# Shaping a nanobody against a bacterial thioredoxin

Our target is a putative thioredoxin from Segatella buccae, possibly one domain of the full protein.

Target sequence: MTGKWILGLAALSLVCTTACSRKGTTAGPQGGDTATSVADTATAAAPDTASGHVTELSTALFKQRVNDYESHPGKWVFKGDKPAVIDFYATWCKPCMMLAPVVESIAAEYGDKVDFYKVDIDREPELARIFKIDAIPLLLFVPKNGEPRPYTGGQDRASVVKMLKSVM

Starting nanobody: QVQLVESGGALVQPGGSLRLSCAASGFTFSGYATRWYRQAPGKEREWVAGMGFIAFITSYEDSVKGRFTISRDDARNTVYLQMNSLKPEDTAVYYCNVGSKTDYWGQGTQVTVSS

Folding the sequences together gives this model.
Amino acid sequence: MTGKWILGLAALSLVCTTACSRKGTTAGPQGGDTATSVADTATAAAPDTASGHVTELSTALFKQRVNDYESHPGKWVFKGDKPAVIDFYATWCKPCMMLAPVVESIAAEYGDKVDFYKVDIDREPELARIFKIDAIPLLLFVPKNGEPRPYTGGQDRASVVKMLKSVM
Amino acid sequence: QVQLVESGGALVQPGGSLRLSCAASGFTFSGYATRWYRQAPGKEREWVAGMGFIAFITSYEDSVKGRFTISRDDARNTVYLQMNSLKPEDTAVYYCNVGSKTDYWGQGTQVTVSS
């Protein structure tokens, strides 16, 4: 039964019917070599590598930093260079609000070795659906190699650190 | 005008069950986070359970996990709290609460668990 909730991405045909593909000169042998004017991917943002805090993820940022589930359907391909922890929460969830400072404290200590993220499930319903989240708080422990590990156990610092160390 | 009305509170024996209802008028529950609180005599009001915009995503206070279930029936515009395996420490007035920036509260319904 492991990994099922990562792979339950049925029918995620994220379909904006983008009939208008950009026809650029980047296809095959292009007549015009405009390499210097090639669509400058200078949108590559300089990553913020100084982290000792918990970063809020949108669905878009999740795809960029953690896993682009559209590019590899049904397969976990982690994009981070460090293990990660993802805190799935909502503002109406009292236990989530009590857990948040615990996770921030841990992030202050381990942030140079582990990336820490949080997701508001009311603002990011697609992520909630993909991970089949039905109860919060939920911590997702993401090893650098291997499948992410959901955790709903003890939310005290020692329990969370124990799980954290298992993916470091 | 928004009004929340809780019902279903009663006197029950330990181990018993109750289903509380919170009926709304003046708004619809869909699209709002919904919560149950309770207040025992001489204590502060405490959070018991919550449910988000996505009705399947829930959270519970530790002492009620596995015994209480929050749910919503959008067709009846009603939120429920199913309470099983009741204990004397569950004795309280139970309140339904809805809101984000402006909180709405019901009047409460009394639950008493006593042999």

The site is mostly loops: target T91 to C93, I121 and D122, and I133 to P137, with K94, P95 and A128 in helices. We number each chain sequentially, without an antibody scheme. Every structure and binding effect here is computed, not measured.

At the outset, the nanobody's A33 in CDR1, W47 in the framework, and I57 and S59 in CDR2 all contact target W92, while its T58 pairs backbone to backbone with target D134 and I136. We compare each design with the parent sequence, meaning the best one so far.

## 1. G52→L and S59→Y

We begin in CDR2. G52 grazes target W92 and D122, while S59 rests against W92, C93 and I136 and hydrogen-bonds to the I136 backbone. The pair is computed to be strongly unfavorable, with no reliable pose. Crowding is plausible, though either mutation could be responsible.

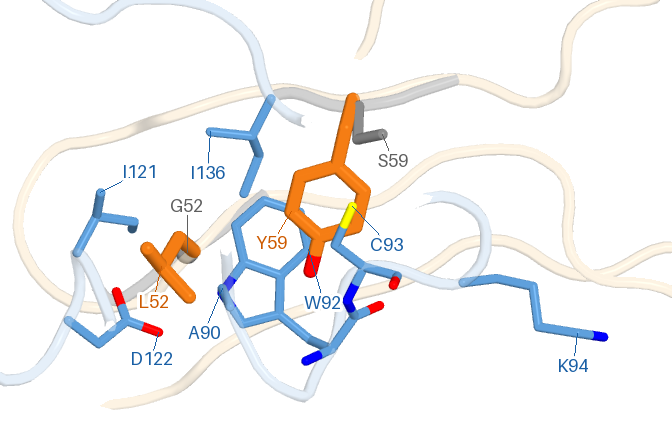
G52→L and S59→Y on the parent's pose near target W92, C93 and I136, with old side chains gray, new ones orange and target residues blue. In every panel, a dashed line is a polar contact in that particular model; the text follows the consensus of the predictions, so the two can differ.

## 2. G50→A and I54→L

Also in CDR2, G50 brushes target W92, and I54 leans on P125. These modest changes are predicted to impair binding severely. No dependable complex emerges, so contacts cannot tell us why.

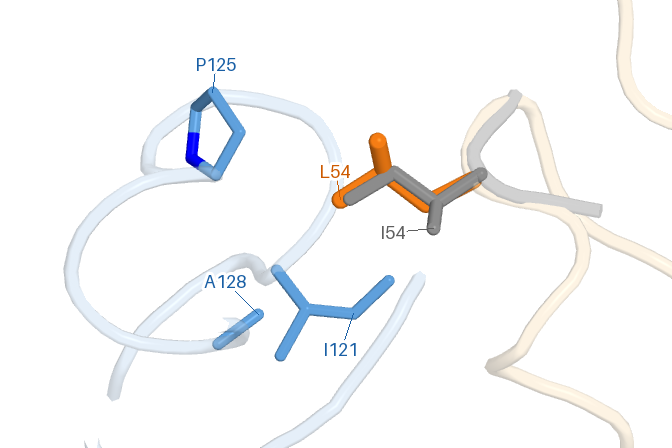
I54→L on the parent's pose, with target I121, P125 and A128.

## 3. R35→L

R35, in CDR1, makes only glancing contact with target W92. Leucine outperforms it in silico and enters the parent sequence. The pose shifts, L35 settles against W92, and the binder's I54 and I57 gain target D122 and A135, respectively. A nonpolar neighbor may suit the tryptophan, or the repositioning may be what helps.

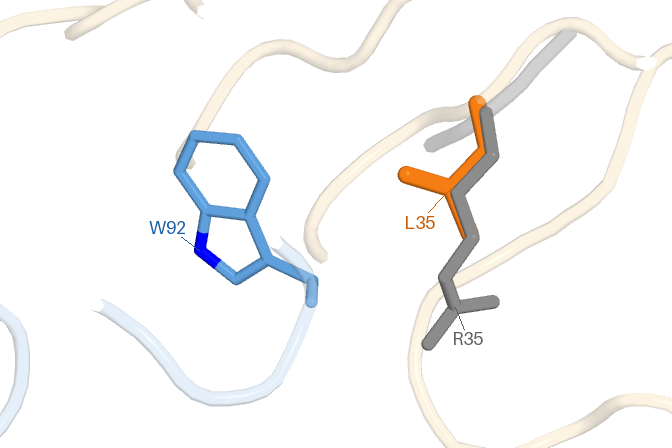
R35→L beside target W92, with the old binder laid onto the new pose.

## 4. L35→F, G52→N and T58→G

L35 now lies against target W92, G52 skims it, and T58 makes the backbone pairing. The calculation heavily disfavors this combination and finds no convincing pose. We cannot apportion blame, but both designs that enlarge G52 have now fared badly.

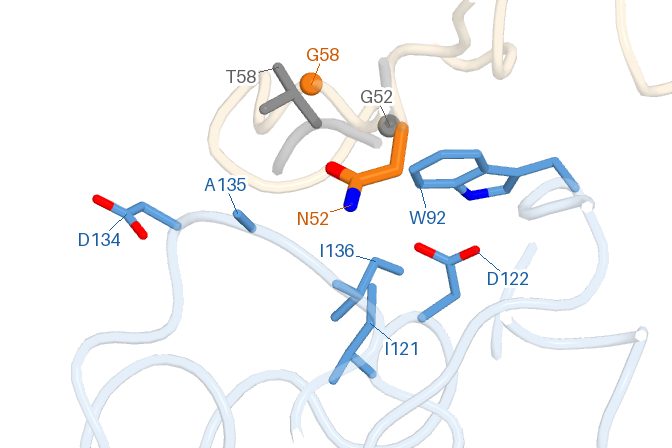
T58→G and G52→N on the parent's pose, with target W92, D122, D134 and I136.

## 5. A33→G

The methyl group of A33, in CDR1, sits against target W92. Removing it is predicted to be deleterious. Glycine hardly reaches the ring, the pose moves, and the binder's I54 loses target D122. Even this small nonpolar contact appears useful.

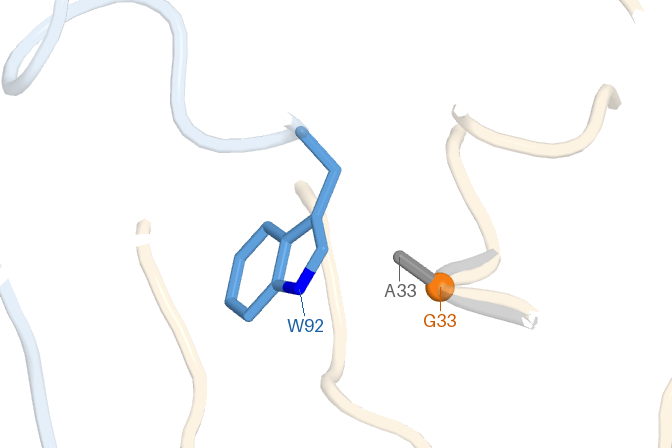
A33→G beside target W92, with the old binder laid onto the new pose.

## 6. S30→L and T58→G

S30, in CDR1, has no persistent target contact, whereas T58 bonds through its backbone to target D134 and I136. This design underperforms badly in silico. The pose shifts, yet G58 keeps those bonds, so the contacts leave the loss unexplained. Glycine might loosen the strand, but we cannot rule out L30.

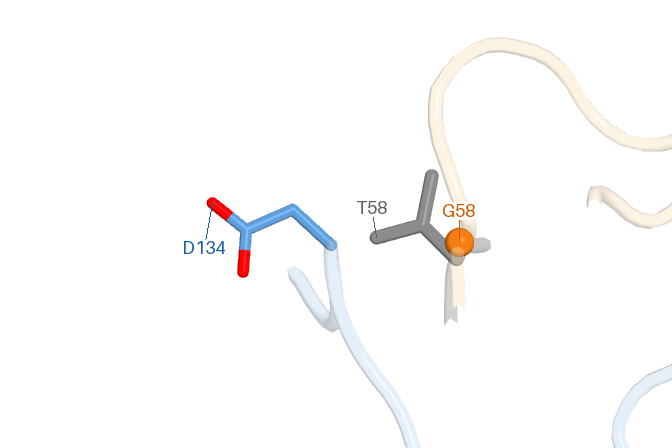
T58→G near target D134, with the old binder laid onto the new pose.

## 7. M51→F and S59→D

In CDR2, M51 just reaches target W92, and S59 nestles among W92, C93 and I136. Together the mutations are predicted to be highly deleterious, leaving no trustworthy pose. Burying a charge at 59 could be costly, as could fitting a ring at 51.

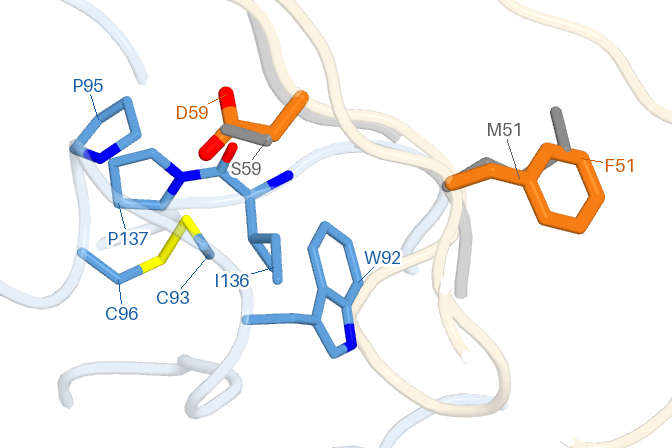
S59→D and M51→F on the parent's pose, with target W92, C93, I136 and P137.

## 8. F53→V and G99→M

F53, in CDR2, lies against target D122, while G99, in CDR3, has no lasting contact. The pair is predicted to improve binding, and we carry both forward.

In a shifted pose, V53 keeps the D122 contact and adds a hydrogen bond to it through the binder's backbone, although I54 loses D122. M99 reaches target T91 and W92. Its flexible, nonpolar side chain plausibly covers more of the tryptophan, but neither mutation is tested alone.

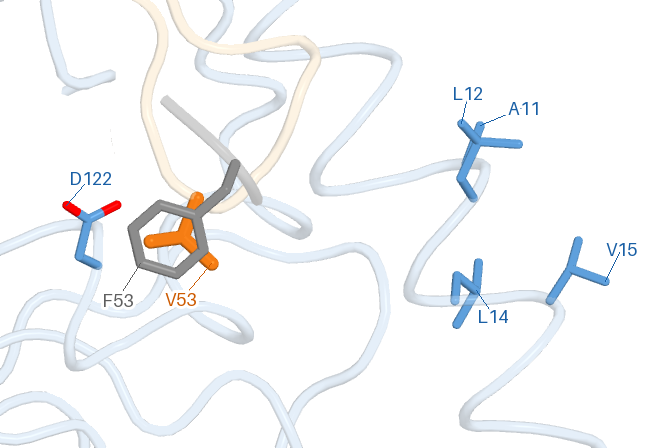
F53→V with target D122, A11, L12, L14 and V15.

## 9. G50→T, I54→V and F56→Q

Within CDR2, G50 grazes target W92, I54 contacts P125, and F56 brushes D134. The trio is computed to be very unfavorable, and no credible pose results. Like design 2, it changes both 50 and 54, so their effects remain entangled.

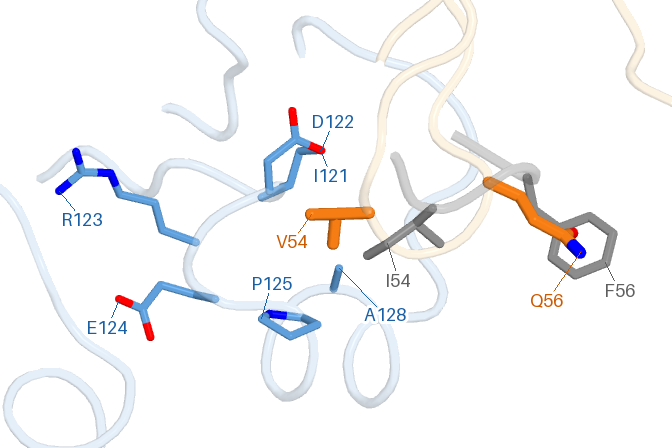
I54→V and F56→Q on the parent's pose, with target I121 to P125 and A128.

## 10. T58→I

Besides its backbone pairing, T58 at this stage makes a further hydrogen bond to the backbone of target D134. Isoleucine is disfavored by the calculation. It preserves the pairing but loses the extra bond, presumably because it has no hydroxyl. A small polar side chain may suit this strand edge better.

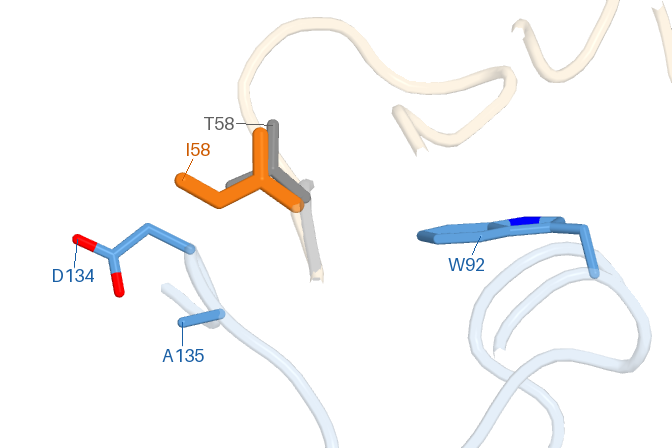
T58→I with target W92, D134 and A135.

## 11. L35→R, V53→P and I54→T

Here L35 contacts target W92, V53 touches and hydrogen-bonds to D122, and I54 meets P125. The combination is predicted to be beneficial and becomes the parent sequence.

The restored R35 now lies against W92, so leucine is not required. P53 keeps contact with D122 without the hydrogen bond, and T54 has no stable partner. Elsewhere in the binder, I57 regains target W92, while T58 loses its extra bond, which is therefore dispensable here. Proline may stiffen CDR2 helpfully, but the contacts do not clearly explain the gain.

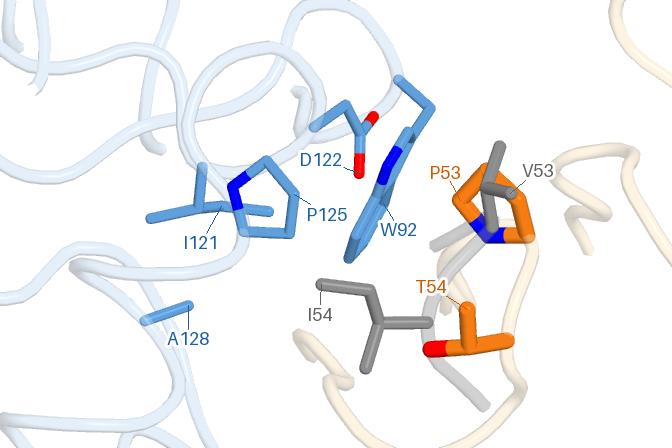
V53→P and I54→T with target W92, D122 and P125.

## 12. I57→L

I57, in CDR2, fits among target W92, I121 and the stretch from I133 to I136. Its isomer leucine is predicted to impair binding. L57 loses A135 and keeps the rest, suggesting that this largely hydrophobic patch is sensitive to where the side chain branches.

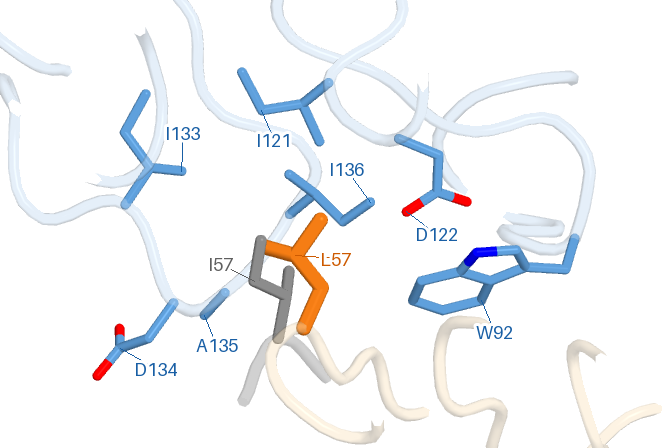
I57→L with target W92, I121 and I133 to I136.

## 13. G52→V

G52 makes only slight contact with target W92. Valine, on its own, is strongly disfavored by the calculation and gives no reliable pose. This position probably lacks room for such a side chain, or needs a backbone shape that glycine adopts easily.

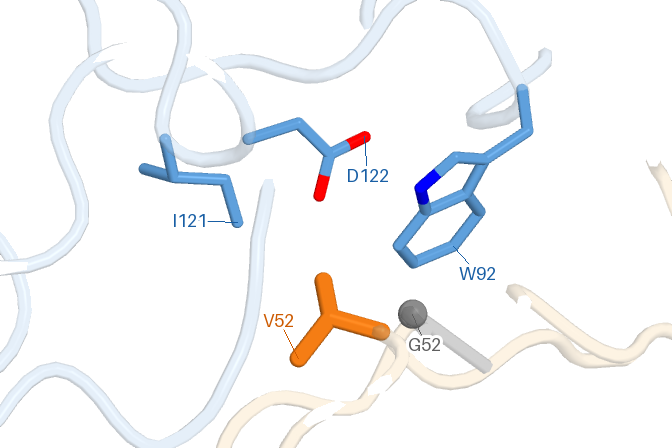
G52→V with target W92, I121 and D122.

## 14. A33→M, G52→I and T58→I

A33 rests on target W92, G52 skims it, and T58 pairs with D134 and I136. This design underperforms by a wide margin in silico, without a convincing complex. Given design 13, replacing G52 may be enough to explain that, so we learn little about M33.

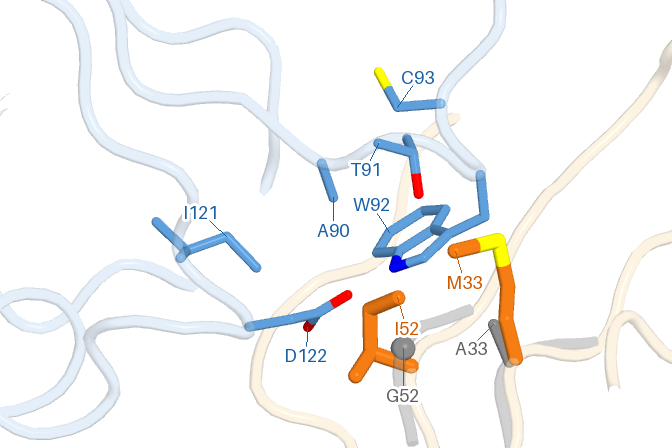
A33→M and G52→I on the parent's pose, with target A90 to C93, I121 and D122.

## 15. G50→H and S59→T

G50 lightly touches target W92, and S59 hydrogen-bonds to the I136 backbone. The pair is computed to be sharply unfavorable, with no dependable pose. Threonine retains a hydroxyl, but both mutations add bulk near W92, and either might crowd it.

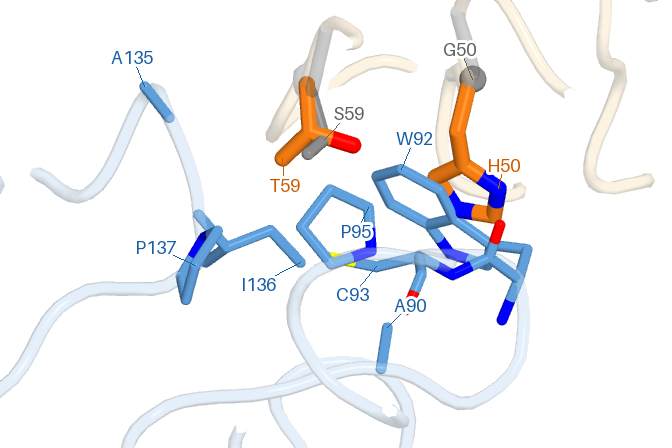
S59→T and G50→H on the parent's pose, with target W92, C93 and I136.

## 16. F56→W

F56 only brushes target D134. Tryptophan is predicted to be neutral, and we keep the parent sequence. W56 makes the same marginal contact, suggesting that the larger ring finds little more to touch.

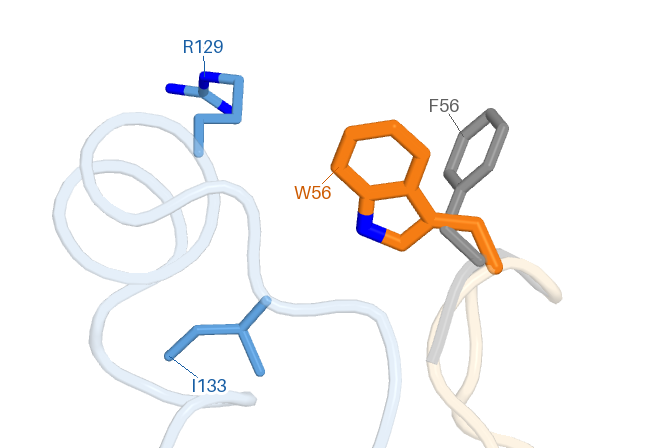
F56→W with target R129 and I133.

## What this target asks of a binder

Design 11 is the best overall, differing from the start by F53→P, I54→T and G99→M. It is predicted to bind far better, with a confidently modelled interface.

Final sequence: QVQLVESGGALVQPGGSLRLSCAASGFTFSGYATRWYRQAPGKEREWVAGMGPTAFITSYEDSVKGRFTISRDDARNTVYLQMNSLKPEDTAVYYCNVMSKTDYWGQGTQVTVSS

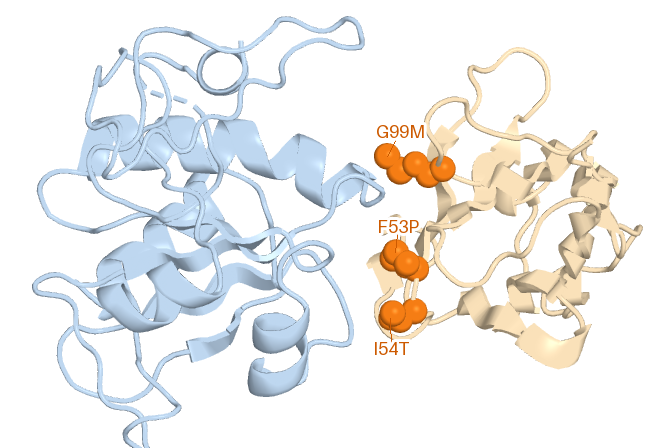
The final complex, with the target pale blue, the binder pale orange and side chains that differ from the start as orange spheres.

The predictions favor surrounding target W92. The binder does so with alanine at 33, arginine or leucine at 35, methionine at 99, and W47, which also hydrogen-bonds to the W92 backbone and covers target C93 to P95.

In CDR2, they favor isoleucine at 57 for the hydrophobic patch, threonine at 58 for the strand pairing with target D134 and I136, and serine at 59 for its bond to the I136 backbone. Proline at 53 sits against target D122 in the best design, while 54 needs no steady contact and 56 accepts either aromatic tried.

The calculations argue against trimming A33, swapping I57 for leucine and, most strongly, replacing G52. Every design that enlarges G50 or S59 also fares far worse, though always alongside other mutations. Keeping those positions small is the cautious choice, since a residue that scarcely touches the target may still have no room to grow.